# Mutating a minibinder against a 2'-5' RNA ligase

A tyrosine on a helix, grouped with a second tyrosine, a phenylalanine and a histidine, gives a distinctly aromatic character to one surface of the 2'-5' RNA ligase from Paenibacillus. This enzyme is the target of a 94-residue minibinder. Every statement about binding here rests on computed assessments of predicted structures, not on measurement.

Target sequence: MYAVELLFNKEFDEYVRKAWMHFDKEGISHFMNRFENLSPHITLAVYTDISDLEGFKEQLKIYFDNVSPLRLRFDIVATFPTSGTIFLAPTMTDQLQRVHKDYYKKLDKYNNQASIYYSPDQWNPHCTLGTQLSREAIAKGIHDVVKEFEPMDGIIERMSLVKIELSEEGNRNITIFEQSFES

Starting binder: MKLSDIEDFDPDDDDESIVVDFEANNFEIVLQFLYMMYPQDFEILGAAFSEDEDDDGELRDYLNLLVLDPKTGKTVKYKFRIDNKEKFKEKLKQ

Predicted complex (target, then binder):
Amino acid sequence: MYAVELLFNKEFDEYVRKAWMHFDKEGISHFMNRFENLSPHITLAVYTDISDLEGFKEQLKIYFDNVSPLRLRFDIVATFPTSGTIFLAPTMTDQLQRVHKDYYKKLDKYNNQASIYYSPDQWNPHCTLGTQLSREAIAKGIHDVVKEFEPMDGIIERMSLVKIELSEEGNRNITIFEQSFES
Amino acid sequence: MKLSDIEDFDPDDDDESIVVDFEANNFEIVLQFLYMMYPQDFEILGAAFSEDEDDDGELRDYLNLLVLDPKTGKTVKYKFRIDNKEKFKEKLKQ
């Protein structure tokens, strides 16, 4: 399993990690902290497999060489109640939508292995604070986040391709490819 | 979701399955995979076991799942390589 992820500037990254540590400490969620080599991110795509990994990496490089840093406004604390997810959501600007839509056009050769959830017209961009929570944990988690939350900017300034390894001992990411965006 | 509500189906009736290239040691790992693929919502419509050769030509047990994305109404068949079929059978009865 592979994911293409959009990564944040240091300040927003640290804010999200602090929320992850709070959820772990309060017993709300241990998932994010037990996930080895996980960074705060917005998922652009998830693939079950990639048949030509080297060709895929070359296409990612070609596409992302032309992507500039994106300033996103995060003013929404939300939940996917069915999956038990608490997340921060950005405004869907034309720039964010275009980066996403053009990604799927450029990488269309690999779309048969991609989750349809992240496809154009289906995508709810989000930065996860916790997932697989009970309804009770969702209510507590949202209360704790909202209590001190102030709207803030997150700057997407990098991307990564990760291999996701799932096991009984815990989940981990293996970074396959990473690229910083030029200002 | 109740696992006992998942229906059996004929895995050989579908030639468009996606093979998941990792070993799923238990059903919890399968659920972790599905939450990664479908972070908002999904529904398992059917489950069935099969036996087939992997890319190295070795005979392997597979768990086949029919997964509905309620948001799009689209159904995808996943084929997970498993190491303990009886463990999954017991879990699916719950």

The tyrosine is Y117, and its companions are Y118, F80 and H126. The binder meets them with the loop that follows its first helix, while the helix itself lies across target M1, T48 and L166. A script chooses the mutations, and each mutant is made from, and compared with, the best design so far, called the parent sequence. Mutations always refer to the binder.

## P39V

With P39V, binding is expected to fall far below that of the parent sequence. Binder P39 rests against target Y117, Y118 and H126, and its backbone forms a hydrogen bond with target S83. The valine mutant cannot be placed on the target with confidence, so its contacts are unknown. Valine is similar in size but lacks the ring that restrains proline's backbone, which suggests that shape matters here. P39 stays.

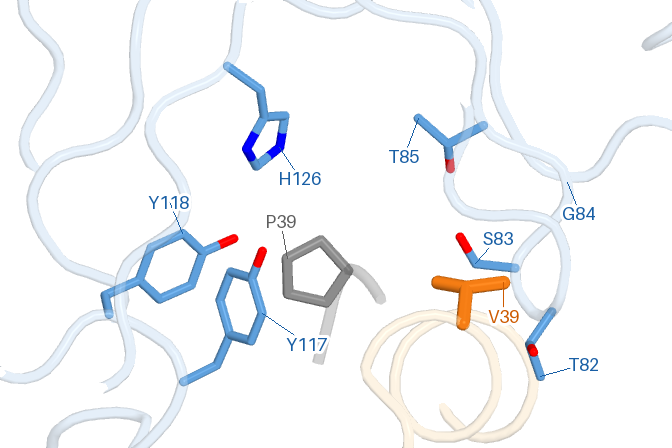
P39V, laid onto the earlier design's pose, with the old side chain in gray, the new one in orange and target residues, including S83, Y117, Y118 and H126, in blue. Dashes in these pictures mark polar contacts in a single prediction; a bond that most other predictions lack is treated as absent in the text.

## T72L

The predicted outcome for T72L, compared with the parent sequence, is a wash. Threonine and leucine both lean on target I116 and Q122 from a binder loop, and elsewhere binder N26 loses its packing against target E168. The larger hydrophobic side chain finds no new partner, and the mutation is not kept.

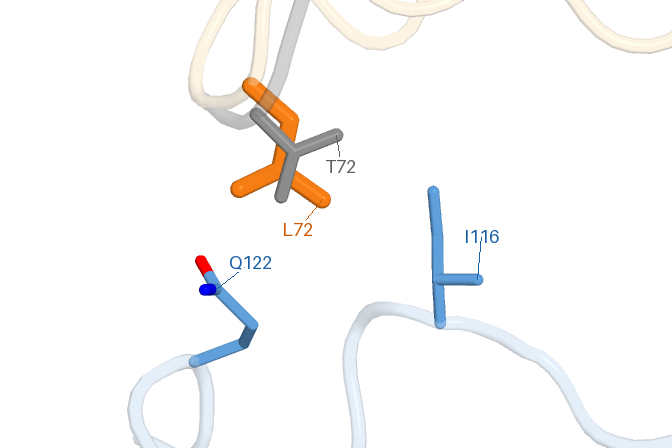
T72L beside target I116 and Q122.

## M37L+Q40W+K71Q

Carrying M37L+Q40W+K71Q, the binder is predicted to underperform the parent sequence by a wide margin. In the first helix, L37 preserves most of methionine's contacts but no longer packs against target S115. In the following loop, W40 spreads onto target H126 while giving up glutamine's hydrogen bond to N124 and its backbone bond to S83. In another loop, Q71 leaves target Q122 for Y117.

A bulky indole may push the loop away from S83, although the three mutations cannot be judged separately. None is retained.

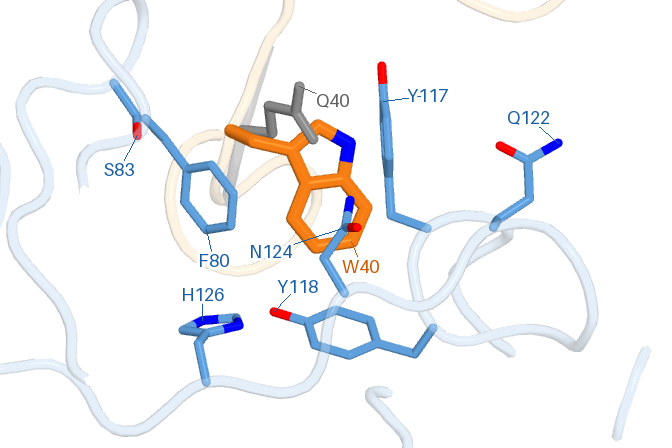
Q40W among target F80, S83, Y117, N124 and H126.

## D21K+Y35T+K71S

Once D21K+Y35T+K71S is introduced, binding is expected to stay about level with the parent sequence. Loop residue K21 removes a negative charge near target D49 and packs against that aspartate. In the helix, T35 replaces tyrosine's packing against target S83 and Q132 with a hydrogen bond to Q132. The short S71 loses hold of target Q122. Gains and losses may cancel, or each may be small, and the parent sequence stands.

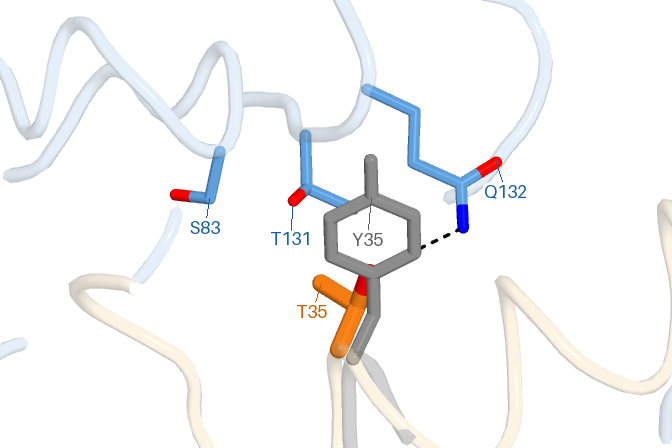
Y35T with target S83, T131 and Q132.

## N26K

For N26K, the computed result is a draw with the parent sequence. This loop position touches target E168, so a positive charge might seem attractive, but lysine only packs there and loses asparagine's hydrogen bond. Among other shifts, binder K91 gains a salt bridge to E168 and binder Q40 loses its bond to target N124. Placing opposite charges close together does not guarantee that they pair. N26 remains.

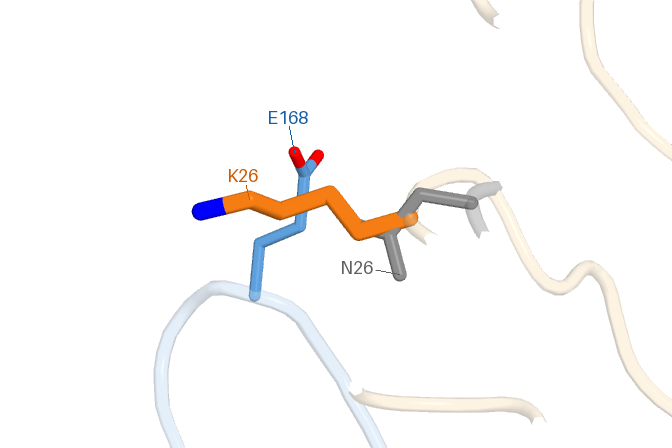
N26K next to target E168.

## Q40P

With Q40P included, the binder is predicted to outbind the parent sequence. Proline keeps the packing against target F80 and Y117 and the backbone-to-backbone hydrogen bond with S83, though it cannot make glutamine's bond to N124. Elsewhere, binder N25 reaches target E168, and binder Q32 moves from target Q132 to F31 and N171.

That movement of Q32 also occurs in mutants with no predicted gain, so it is an unlikely explanation. More plausibly, consecutive prolines hold the loop in its bound shape, reducing the entropy lost on binding. This mutant becomes the parent sequence.

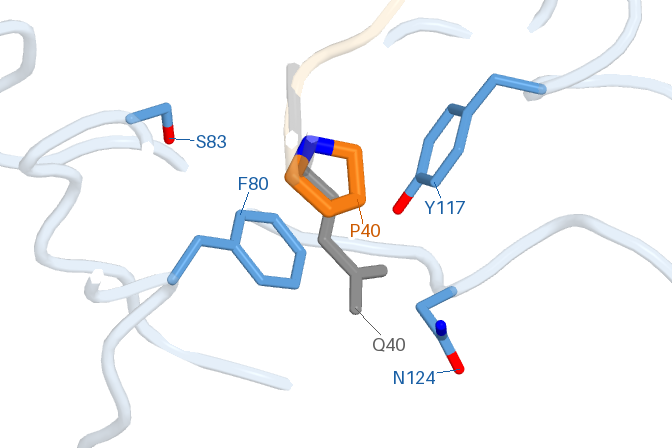
Q40P with target F80, S83, Y117 and N124.

## F22M+N26D+D41P

Adding F22M+N26D+D41P is expected to weaken binding greatly. All three positions lie in loops: in the parent sequence, F22 grazes target L166, N26 hydrogen-bonds to E168, and D41 rests on T82. The mutant yields no reliable bound arrangement to inspect. D26 might repel E168, or a third consecutive proline might distort the loop, but neither idea is tested alone. The mutant is discarded.

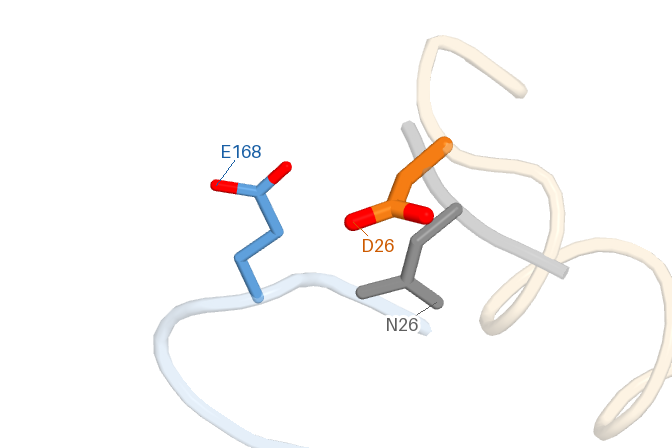
N26D and target E168.

## N25D+M36I+D69E

Against the parent sequence, the predicted outcome for N25D+M36I+D69E is a gain. In the helix, I36 retains contact with target M1, I164 and L166 and the backbone bond to Y118, while exchanging target F35 for V46. Its compact, branched side chain appears to suit this hydrophobic patch. Loop residue D25 adds packing against target S167 and a hydrogen bond to the backbone of E168, despite the nearby negative charge.

On the second strand, D69 only brushes target I116, whereas the longer E69 reaches Y117. Binder Y38 also packs against Y117 now, and the backbones of D41 and K71 hydrogen-bond to it, although T72 loses target Q122. Closer enclosure of the tyrosine may contribute, but no single mutation can take the credit. All three join Q40P in the parent sequence.

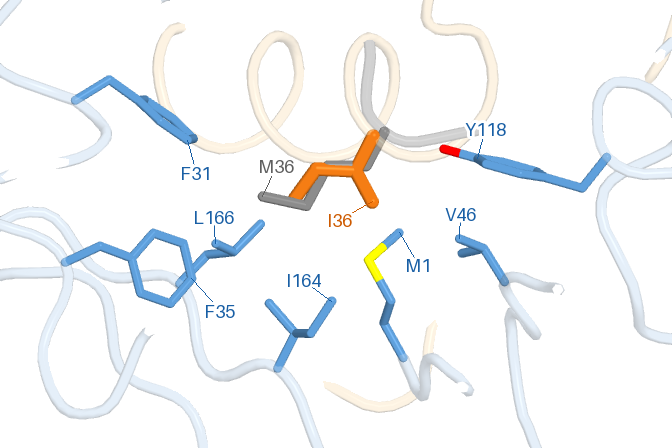
M36I surrounded by target M1, F35, V46, Y118, I164 and L166.

## F22N

A binder bearing F22N is predicted to track the parent sequence closely. Where phenylalanine hardly reaches target L166, asparagine packs against it and hydrogen-bonds to its backbone. Polar groups must shed water to pair with each other, which may explain why the new bond brings no clear benefit. F22 is kept.

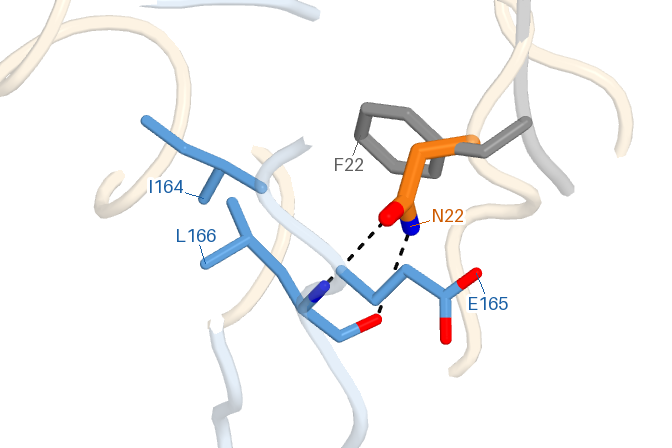
F22N alongside target I164, E165 and L166.

## F33A+Y35S+P39I

With F33A+Y35S+P39I, binding is expected to drop sharply relative to the parent sequence. Shortening the two helix side chains all but removes the contact of position 33 with target M1 and of position 35 with S83 and Q132. I39 retains target F80 and the backbone bond to S83 but loses Y117, Y118 and H126.

New backbone bonds from binder D21 to target M1 and T48 evidently do not compensate. The result echoes P39V, though the helix mutations may share the blame, and all three are dropped.

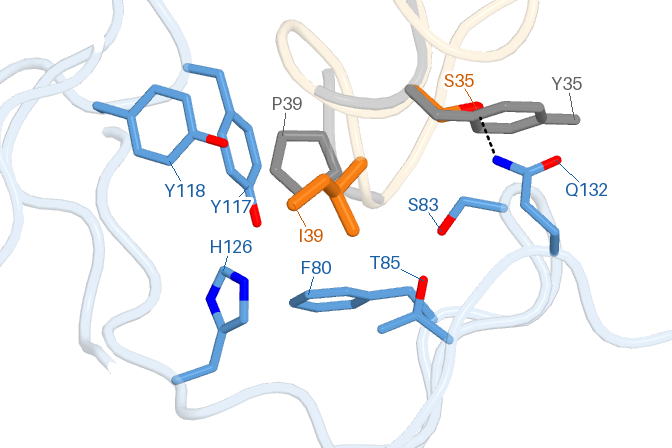
P39I and Y35S with target F80, S83, Y117, Y118, H126 and Q132.

## D25P+I29K+F33Y

The modelled outcome for D25P+I29K+F33Y is neither a clear gain nor a clear loss. P25 still touches target S167 and E168, shedding both aspartate's hydrogen bond and its charge repulsion. In the helix, K29 preserves isoleucine's packing against L166 and S167, as lysine's long hydrocarbon stem allows, and adds hydrogen bonds to target N171 and the S167 backbone. Y33 keeps target M1 and adds L166. This region seems tolerant when packing is preserved, and the parent sequence is unchanged.

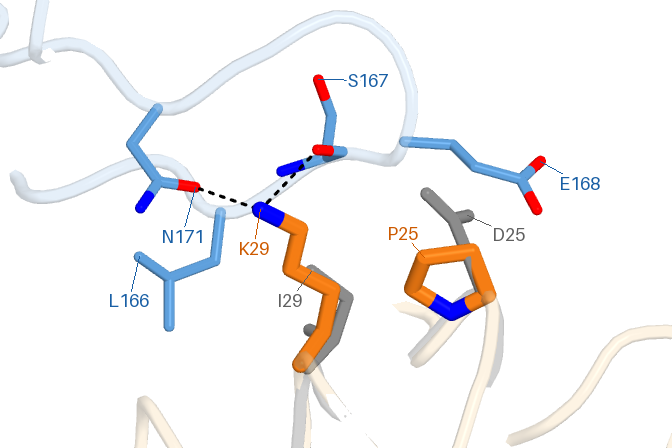
I29K and D25P near target L166, S167, E168 and N171.

## D21G+Q32K+Y38E

When it includes D21G+Q32K+Y38E, the binder is predicted to fall far short of the parent sequence. G21 trades a hydrogen bond to the backbone of target M1 for one to that of T48. Helix residue K32 abandons target F31 and N171 for the S167 backbone, and binder D25 loses its bond to target E168. In the loop, E38 makes no lasting contact where tyrosine rested on target Y117. Replacing an aromatic ring with a charge there could be costly, but that effect is not isolated. The mutations are set aside.

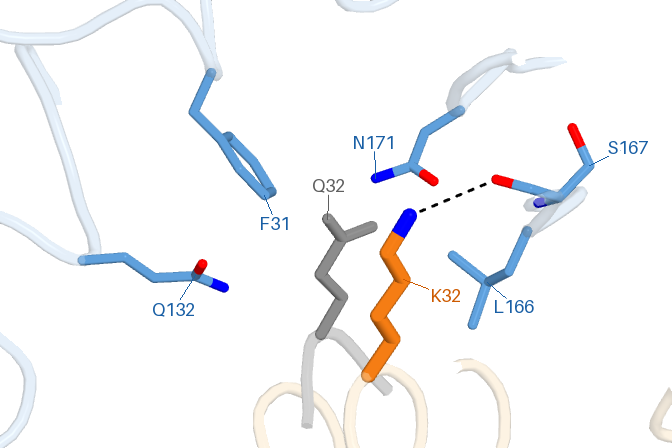
Q32K with target F31, Q132, L166, S167 and N171.

## S17T

After S17T, binding is expected to remain near the level of the parent sequence. Neither serine nor threonine at this loop position holds a contact with the target, so the extra methyl group has no apparent partner there. S17 stays.

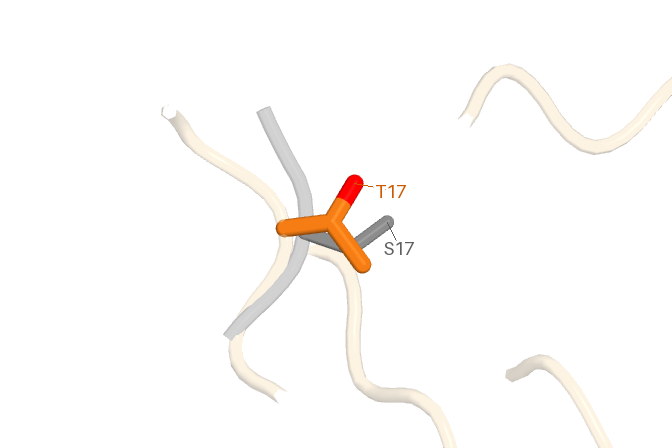
S17T, with no target residue close enough to be drawn.

## S50A

Compared with the parent sequence, S50A is a predicted tie. Position 50, on the first strand, has no persistent target contact with or without its hydroxyl group. The salt bridge to target E168 passes from binder K87 to K91, a shift that the local contacts do not explain. The mutation is not carried forward.

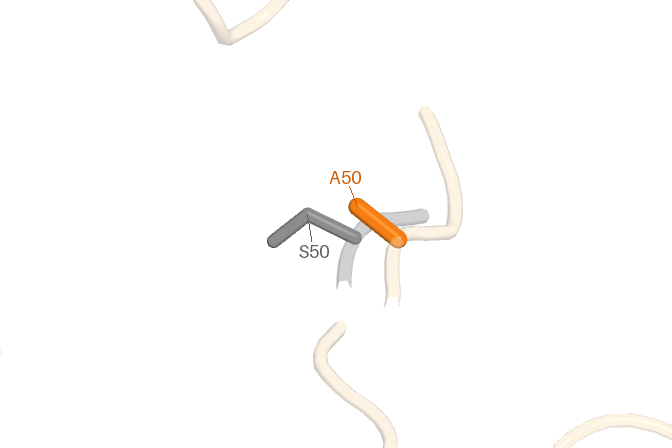
S50A, with no target residue near enough to appear.

## I18Q+M37R+P39L

Given I18Q+M37R+P39L, the binder is predicted to bind far more weakly than the parent sequence. Loop residue Q18 keeps its packing against target T48 and adds a hydrogen bond. R37 hydrogen-bonds to T48 and the backbone of target Q113 but gives up methionine's packing against M1 and T48. L39 loses target Y117 and the backbone bond to S83, and so does the neighboring P40.

The new polar contacts apparently cannot repay the lost packing and disturbed loop, consistent with the other replacements of P39. The parent sequence is retained.

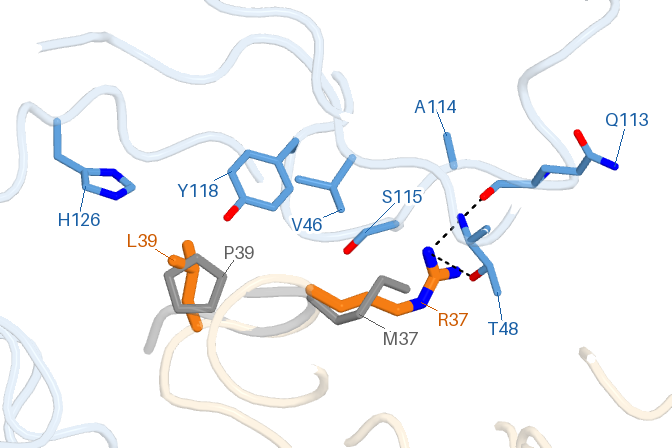
M37R and P39L with target T48, Q113, S115, Y118 and H126.

## The resulting design

The best design overall is N25D+M36I+Q40P+D69E. Its interface is modelled with confidence, and its predicted binding is far better than that of the starting binder.

Final binder: MKLSDIEDFDPDDDDESIVVDFEADNFEIVLQFLYIMYPPDFEILGAAFSEDEDDDGELRDYLNLLVLEPKTGKTVKYKFRIDNKEKFKEKLKQ

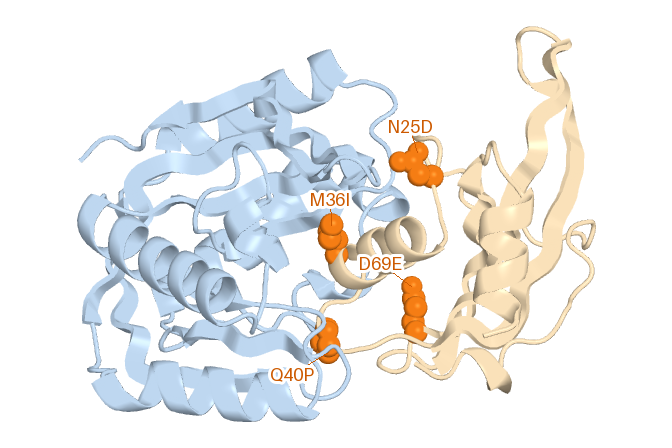
The whole final complex, with the target in pale blue, the binder in pale orange and the side chains that differ from the start as orange spheres.

## What this target wants from a binder

The predictions favor a compact, restrained loop against target F80, Y117, Y118 and H126, with prolines at binder positions 39 and 40 and their backbone hydrogen bonds to target S83 intact. In the favored design, binder Y38, D41, E69 and K71 also gather around target Y117.

Along the first helix, they favor substantial side chains that pack well: aromatics at 33 and 35, isoleucine at 36 against target M1, V46, I164 and L166, and methionine at 37. These preferences are less certain, as are those for D25, Q32, Y38 and E69, because they come from combined mutations. The single substitutions tried at 17, 22, 26, 50 and 72 make little predicted difference.

Above all, the predictions argue against replacing P39, even with another hydrophobic residue. More tentatively, they warn against a bulky ring at 40, a proline at 41, an acid at 26 or 38, and sacrificing established packing for extra hydrogen bonds.